# A minibinder at the surface of a bulb-type lectin domain

The target is a bulb-type lectin domain-containing protein from Otomorpha, possibly a single domain of it: MRRNFLSMDEKLRKGDFLLSNNGEYKAVFQEDGNIVVYGWKPVWRSNTAGQTNASVLIMQGDCNCVMYTHGRALWHTNTHNPNVKDCRLTLRNDGRLVVENDGAVVWSSTN

The starting design is a minibinder of 77 residues: RVTSEIYTYDTDEDELSDEEAEAVAEAVAADRGLTLTAEDDFAGYPAQRYTAADGSEYRIAAISANGKLLLFIFRRN

Co-folded model of the target and the binder:
């Protein structure tokens, strides 16, 4: 069973997805470079379609979640924090994709 | 309740046109005995809606990119 989160320093590669715990939403890192949260309808997207050289989405140890191509950042949540204890990227049961820092939401998709 | 399936197929360096990708989605729907009910738009990608014999609704989309075909199947009771 797929998890609903990435822990610090974990990655999504293209073709991978997070699955919400209620099974109703998937956050997919797509081969076209887009990240899309799907329920019955799409509920959010990163708008990085066409970045076919995107290779990895990393929940970094500095609490920034970053999409890279060849070491260049293409998209990020802008959630860097020098005093990080525990961060994760979580797909919630309502279809929101969030970055949590020690349990507190510091970034949310807008749905 | 919504569930979904995702399949990835290698197309090597031969990217499928939108029409070719749609034909794959239609073949999958036919294999599952689904009846087409509407054309659809799915996050800016072409998709179609179907109905199963048990009344379930389906949306099927296929996206060709980067030498792969992604097939998405969504079911709603």
């Amino acid at each position: 069973m797929r998890r609903n989160f990435l822990s610090m320093d974990e990655k999504l590669r293209k073709g991978d997805f997070l699955l919400s715990n209620n099974g109703e939403y998937k956050a997919v890192f797509q081969e076209d470079g887009n990240i899309v949260v799907y329920g019955w309808k799409p509920v959010w997207r990163s708008n990085t379609a066409g970045q076919t050289n995107a290779s990895v989405l990393i929940m970094q140890g500095d609490c920034n979640c970053v999409m890279y191509t060849h070491g260049r950042a293409l998209w990020h949540t802008n959630t860097h924090n020098p005093n990080v204890k525990d961060c994760r990227l979580t797909l919630r049961n309502d279809g929101r994709l969030v970055v949590e820092n020690d349990g507190a939401v510091v970034w949310s998709s807008t749905n | 309740r919504v569930t979904s399936e995702i399949y990835t197929y290698d197309t090597d360096e031969d990217e499928l046109s939108d029409e070719e990708a749609e034909a794959v989605a239609e073949a999958v729907a036919a294999d599952r005995g689904l009846t087409l009910t509407a054309e659809d738009d799915f996050a800016g990608y072409p998709a179609q809606r179907y109905t199963a014999a048990d009344g379930s609704e389906y949306r099927i989309a296929a996206i060709s990119a980067n030498g792969k075909l992604l097939l998405f199947i969504f079911r709603r009771n």

The site on the target is built from strands and adjoining loops. It includes an aromatic patch at Tyr38 and Trp40, followed by Lys41 and Pro42, a polar and acidic stretch at Gln30, Glu31 and Asp32, and a strand bearing Lys26 and Val28. The binder meets this surface mainly with side chains from its own strands.

All structures and outcomes here are computed rather than measured, with changes in binding reflecting how a structure prediction model rates each variant's interface. Each step is compared with the parent sequence, the best design up to that point.

## Step 1: E57H

E57H is predicted to be tolerated. Glu57, on the binder's fourth strand, lies against the target's Trp40, and histidine keeps that contact. The negative charge therefore seems unnecessary, while a ring offers no clear gain. The parent sequence keeps Glu57.

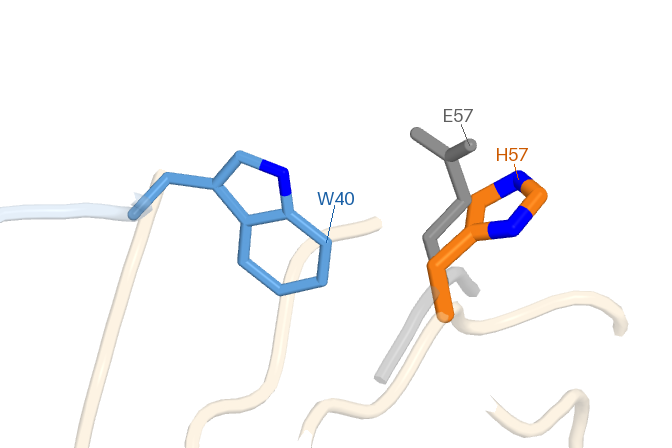
E57H beside the target's Trp40, with the old side chain in gray, the new one in orange and the target in blue. The close-ups each come from a single predicted structure, whose polar contacts are dashed; a bond that most other predictions lack is treated as absent in the text.

## Step 2: A65P

Predicted binding is reduced by A65P. Binder Ala65, also on the fourth strand, rests against the target's Glu31 and Asp32. With proline, the model cannot place the binder reliably. Proline restricts the backbone and lacks an amide hydrogen, which may suit this strand poorly, and it is not adopted.

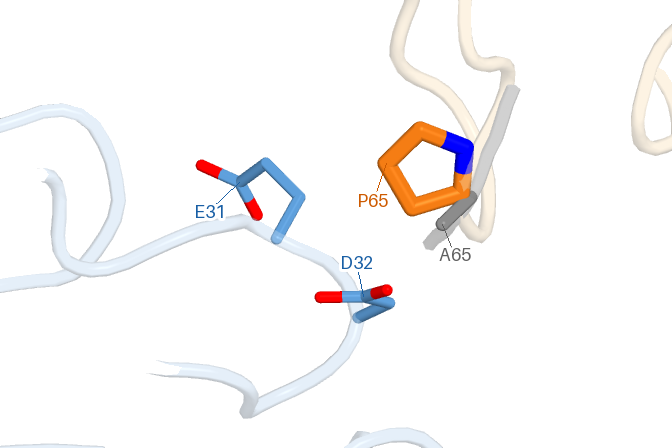
A65P laid onto the parent's pose, with target Glu31 and Asp32.

## Step 3: A65S

A65S underperforms in silico. Serine adds only a hydroxyl to the methyl group that touches target Glu31 and Asp32, yet the arrangement of the complex becomes uncertain. A hydroxyl might pair with an acid, but this spot appears to prefer a small nonpolar group. Ala65 stays.

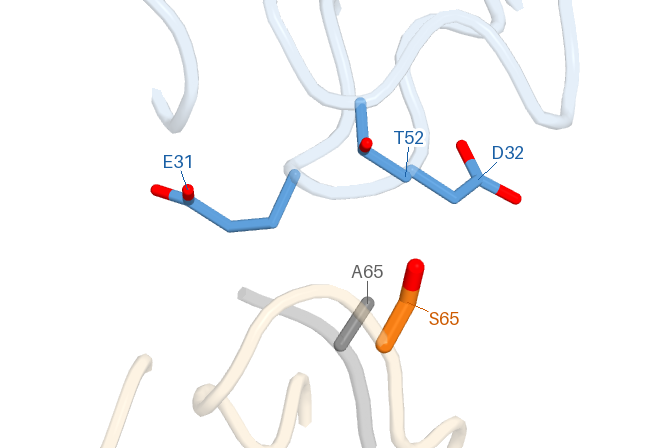
A65S near the target's Glu31, Asp32 and Thr52.

## Step 4: K68R

With K68R, the binder is less likely to bind, by the model. Lys68, on its fifth strand, lies along the target's Glu31, whereas the arginine variant has no dependable docking geometry. Both side chains are positive, so charge alone seems insufficient and lysine's slimmer shape may matter. Lysine is retained.

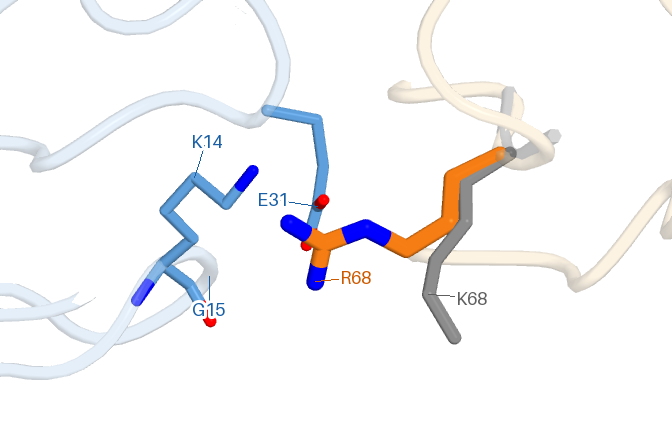
K68R superimposed on the parent's pose, with target Lys14, Gly15 and Glu31.

## Step 5: A65G

A65G is predicted to be damaging. Glycine removes the methyl group facing target Glu31 and Asp32 and makes the backbone more flexible, and no clear binding mode emerges. Since shrinking the residue fails too, the binder's alanine probably contributes something beyond staying out of the way. It remains in place.

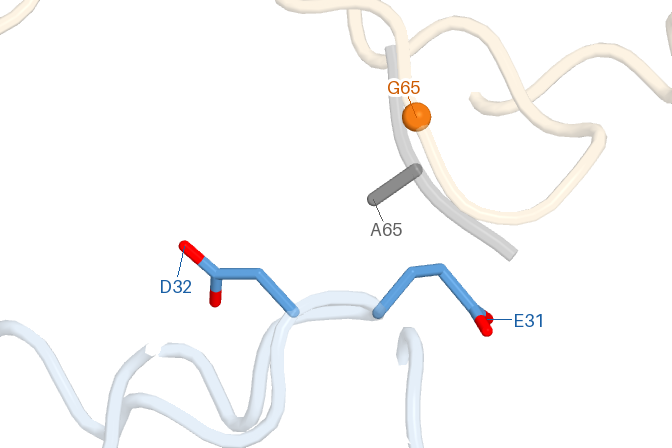
A65G opposite the target's Glu31 and Asp32.

## Step 6: S4L

The S4L variant underperforms the parent sequence in silico. Ser4, on the binder's first strand, hydrogen-bonds to the target's Lys26 through both backbone and side chain. Leucine is bulkier and cannot make the side-chain bond, which may explain why the modelled complex becomes unreliable. The substitution is dropped.

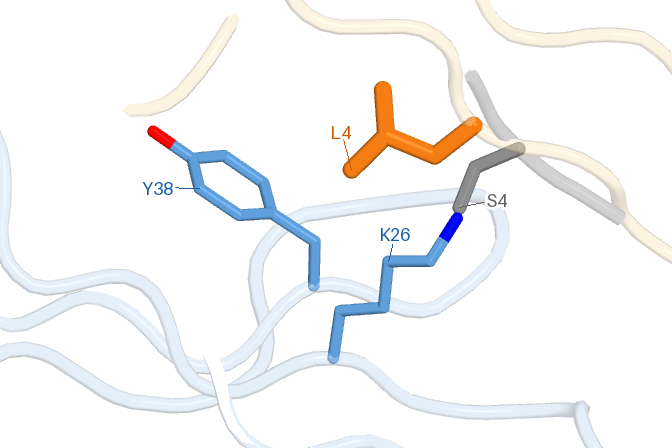
S4L with the target's Lys26 and Tyr38.

## Step 7: K68Q

Predicted binding is greatly reduced by K68Q. Glutamine is shorter than the lysine that meets target Glu31 and is uncharged, and the model finds no convincing placement for the variant. The loss is larger than with arginine, suggesting that both positive charge and shape count beside this acid. The binder keeps Lys68.

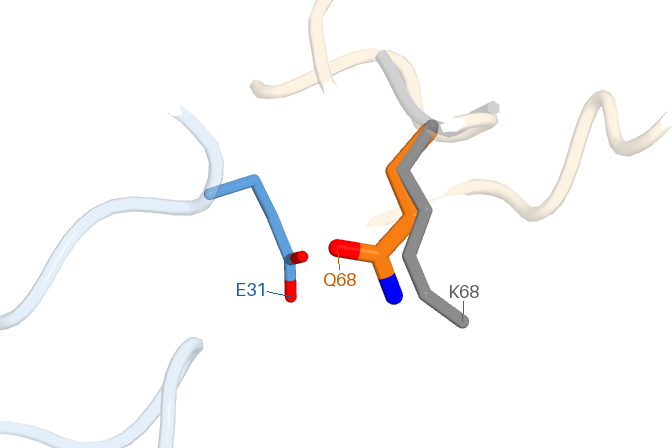
K68Q laid onto the parent's pose, next to target Glu31.

## Step 8: A65Q

A65Q makes the design less likely to bind, by the model. A long polar side chain replaces the compact contact with target Glu31 and Asp32, and the binder's position is again in doubt. Proline, serine, glycine and glutamine all do worse here, which points to a close fit for alanine's size and character. The parent sequence is unchanged.

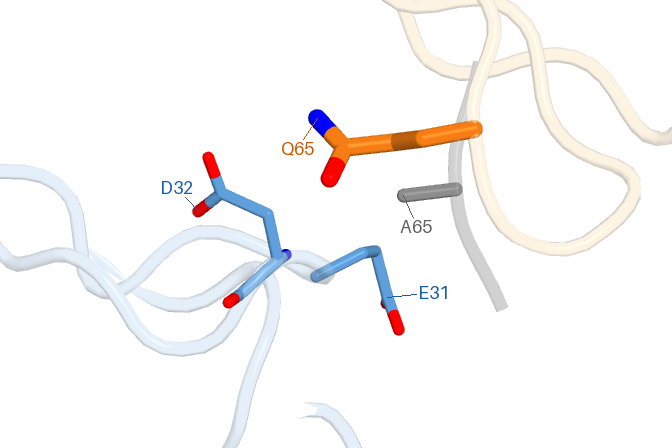
A65Q facing the target's Glu31 and Asp32.

## Step 9: Y45S

Y45S is predicted to be damaging. Tyr45 reaches from the binder's third strand to hydrogen-bond with the target's Gln30 and Asp32. The serine variant yields no trustworthy complex. Serine also has a hydroxyl, but without the ring it probably cannot span the distance to these partners, and tyrosine is kept.

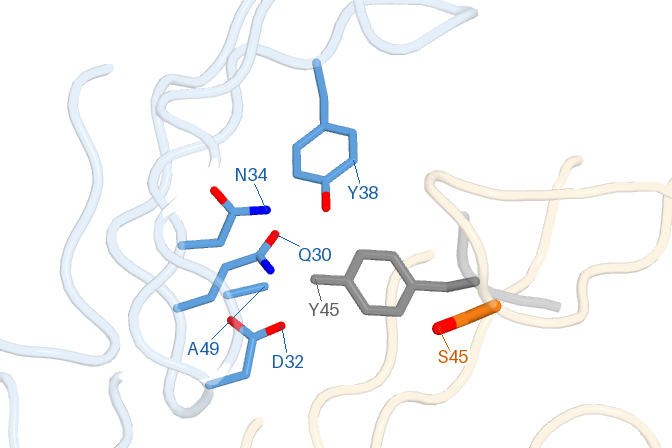
Y45S superimposed on the parent's pose, with target Gln30, Asp32, Asn34, Tyr38 and Ala49.

## Step 10: V2I

V2I underperforms in silico. Val2, on the binder's first strand, touches the target's Trp40, and isoleucine leaves the docking unresolved. The two residues differ by only one carbon, so space may be tight, but the contacts do not establish a cause. Val2 stays.

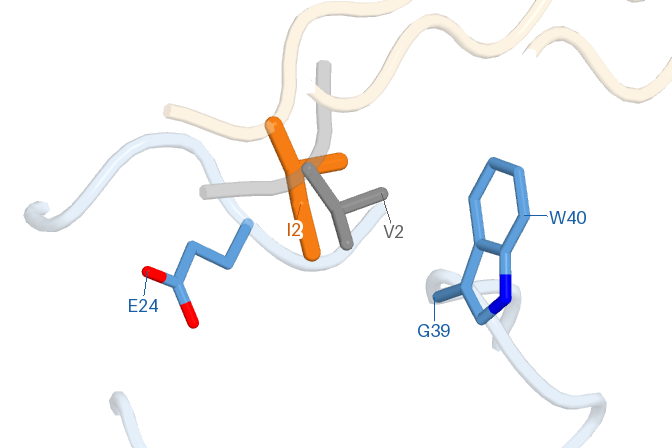
V2I near the target's Glu24, Gly39 and Trp40.

## Step 11: S4R

S4R is predicted to be severely damaging. The small serine bonded to target Lys26 gives way to a long, positive side chain, and the model no longer settles on a binding mode. Bulk and loss of the hydroxyl are shared with leucine, while repulsion from the lysine could account for the larger penalty. Serine is retained.

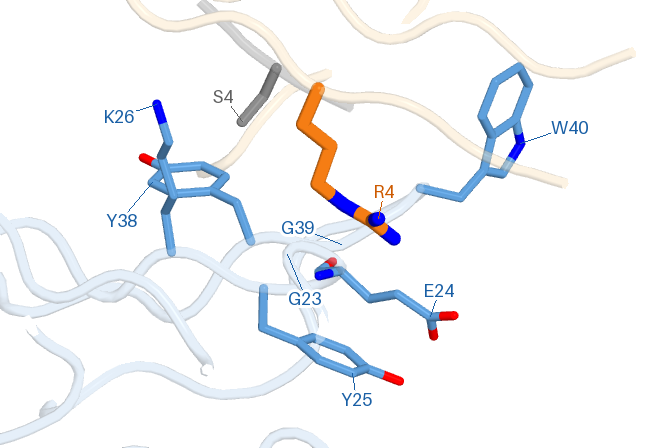
S4R amid the target's Gly23, Glu24, Tyr25, Lys26, Tyr38, Gly39 and Trp40.

## Step 12: A61M

A61M is predicted to be advantageous. Ala61, on the binder's fourth strand, has no consistent contact with the target, whereas methionine reaches the target's Tyr38. Binder Phe42 also gains a contact with target Trp40. The flexible, nonpolar methionine plausibly fills unused space beside the aromatic ring, and this variant becomes the parent sequence.

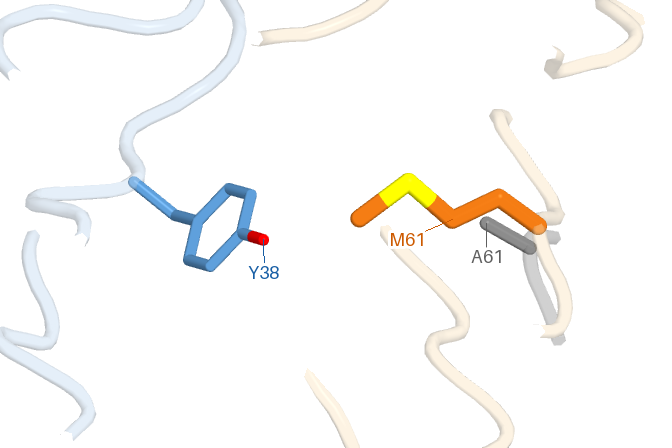
A61M beside the target's Tyr38.

## Step 13: F42M

Predicted binding is greatly improved by F42M. Phe42, on the binder's second strand, touches the target's Tyr38, Trp40, Lys41 and Pro42, while methionine touches only Tyr38 and Pro42. The narrower set of contacts does not itself explain the gain. A flexible chain may fit better than a rigid ring, particularly now that binder Met61 also meets Tyr38. The parent sequence now carries A61M+F42M.

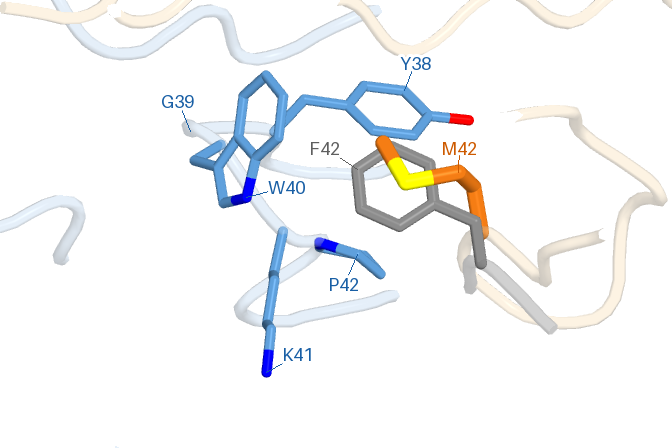
F42M with the target's Tyr38, Gly39, Trp40, Lys41 and Pro42.

## Step 14: Y50F

Y50F leaves predicted binding essentially unchanged. Position 50 is on the binder's third strand, and neither tyrosine nor phenylalanine makes a lasting contact with the target. The hydroxyl appears to have little bearing on the interface, and the substitution is not carried forward.

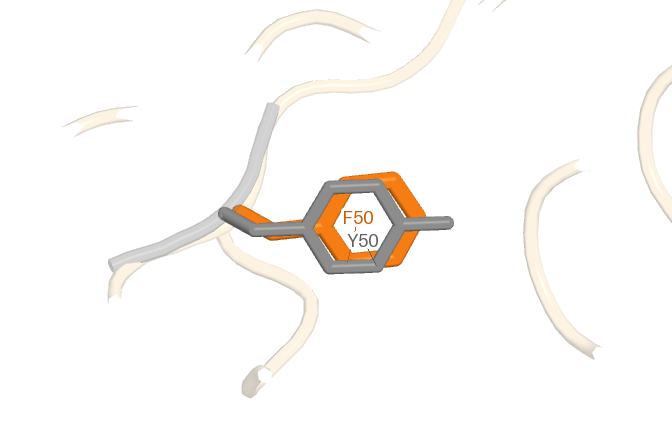
Y50F, with no target residue close enough to be drawn.

## Step 15: L70Q

L70Q outperforms the parent sequence in silico. Leu70, on the binder's fifth strand, lies against the target's Gln30 and Glu31. Glutamine preserves both contacts and adds a hydrogen bond to the backbone of Glu31, although binder Ile6 loses touch with target Lys26. An amide probably suits this polar stretch better than a hydrocarbon does. L70Q joins the two methionines in the parent sequence.

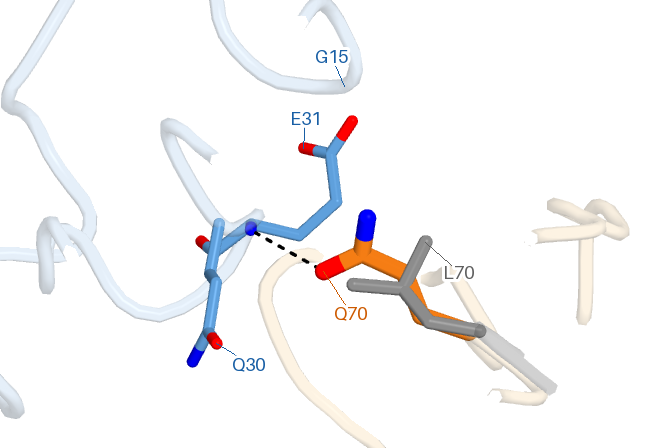
L70Q near the target's Gly15, Gln30 and Glu31.

## Step 16: F74L

Predicted binding is reduced by F74L. Phe74, on the binder's fifth strand, contacts both Tyr38 and Trp40 of the target, but leucine reaches only Trp40. Binder Phe72 also loses its contact with target Val28. The broad ring seems to be needed to bridge the aromatic pair and perhaps to support its neighbor, so Phe74 stays.

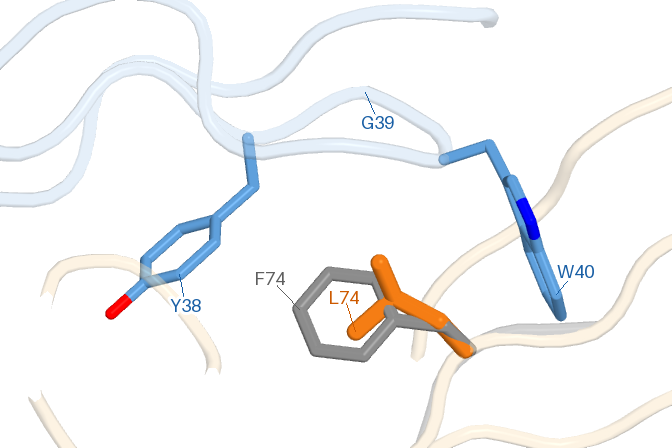
F74L with the target's Tyr38, Gly39 and Trp40.

## Step 17: Y50F

Repeated in the parent sequence that now contains Gln70, Y50F is again predicted to be tolerated. Neither residue at binder position 50 engages the target consistently. Binder Asn66 no longer nestles against target Glu31, but this has no evident effect on the outcome. Tyr50 is kept.

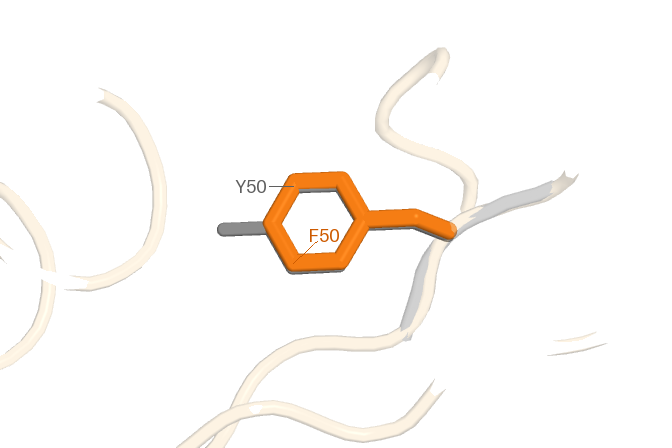
Y50F in the Gln70 background, with no target residue near enough to show.

## Step 18: S4A

S4A underperforms in silico. Alanine keeps the backbone hydrogen bond to target Lys26 and sits against that residue, but serine's side-chain bond is gone. Because alanine adds no bulk, the loss suggests that the hydroxyl itself matters, in keeping with the leucine and arginine results. The binder retains Ser4.

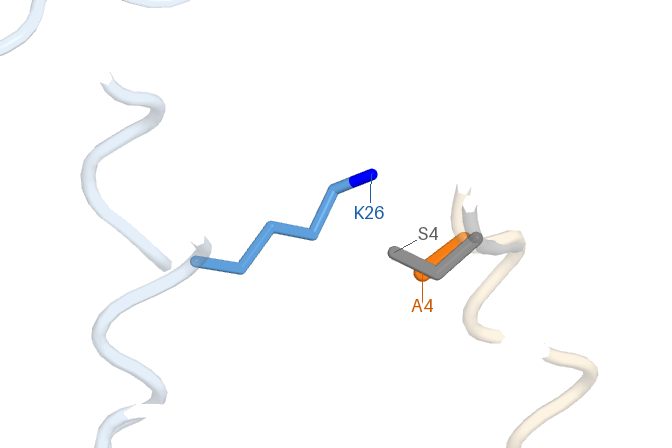
S4A beside the target's Lys26.

## The resulting design

The best design overall carries A61M+F42M+L70Q: RVTSEIYTYDTDEDELSDEEAEAVAEAVAADRGLTLTAEDDMAGYPAQRYTAADGSEYRIMAISANGKLQLFIFRRN

It far outperforms the starting design in silico, and its interface is predicted with confidence. Some unchanged residues also gain interactions: binder Arg1 forms a salt bridge with target Glu24, and binder Tyr45 adds a hydrogen bond to target Asn34.

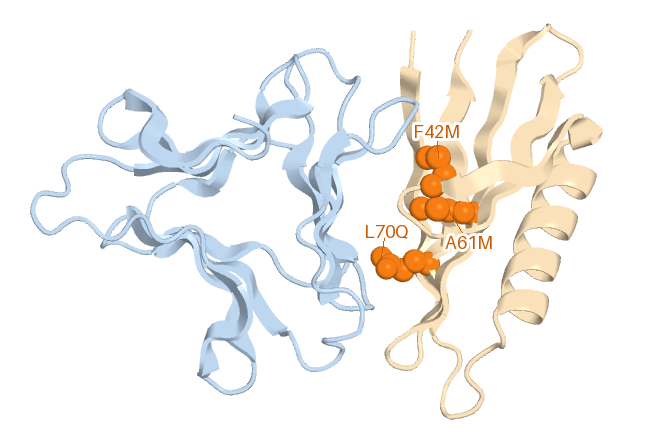
The whole final complex, with the target in pale blue, the binder in pale orange and the side chains that differ from the start as orange spheres.

## What this target wants from a binder

Around the target's Tyr38, Trp40 and Pro42, the predictions favor nonpolar side chains of the right shape: flexible methionines at binder positions 42 and 61, a phenylalanine ring at 74 and a compact valine at 2. Binder Ala43, Arg59, Phe72 and Arg76 also line this part of the modelled interface, though none was varied.

Along the target's Gln30, Glu31 and Asp32, the predictions favor polar groups with suitable reach, namely tyrosine at binder position 45, glutamine at 70 and lysine at 68, together with a small alanine at 65. Opposite the target's Lys26, they favor serine at position 4, bonding through both backbone and hydroxyl.

The model disfavors bulk, positive charge or loss of the hydroxyl at binder position 4, smaller replacements at 45 and 74, and every alternative tried at 65 and 68. Even conservative substitutions such as V2I and K68R reduce predicted binding, whereas E57H and Y50F make little difference.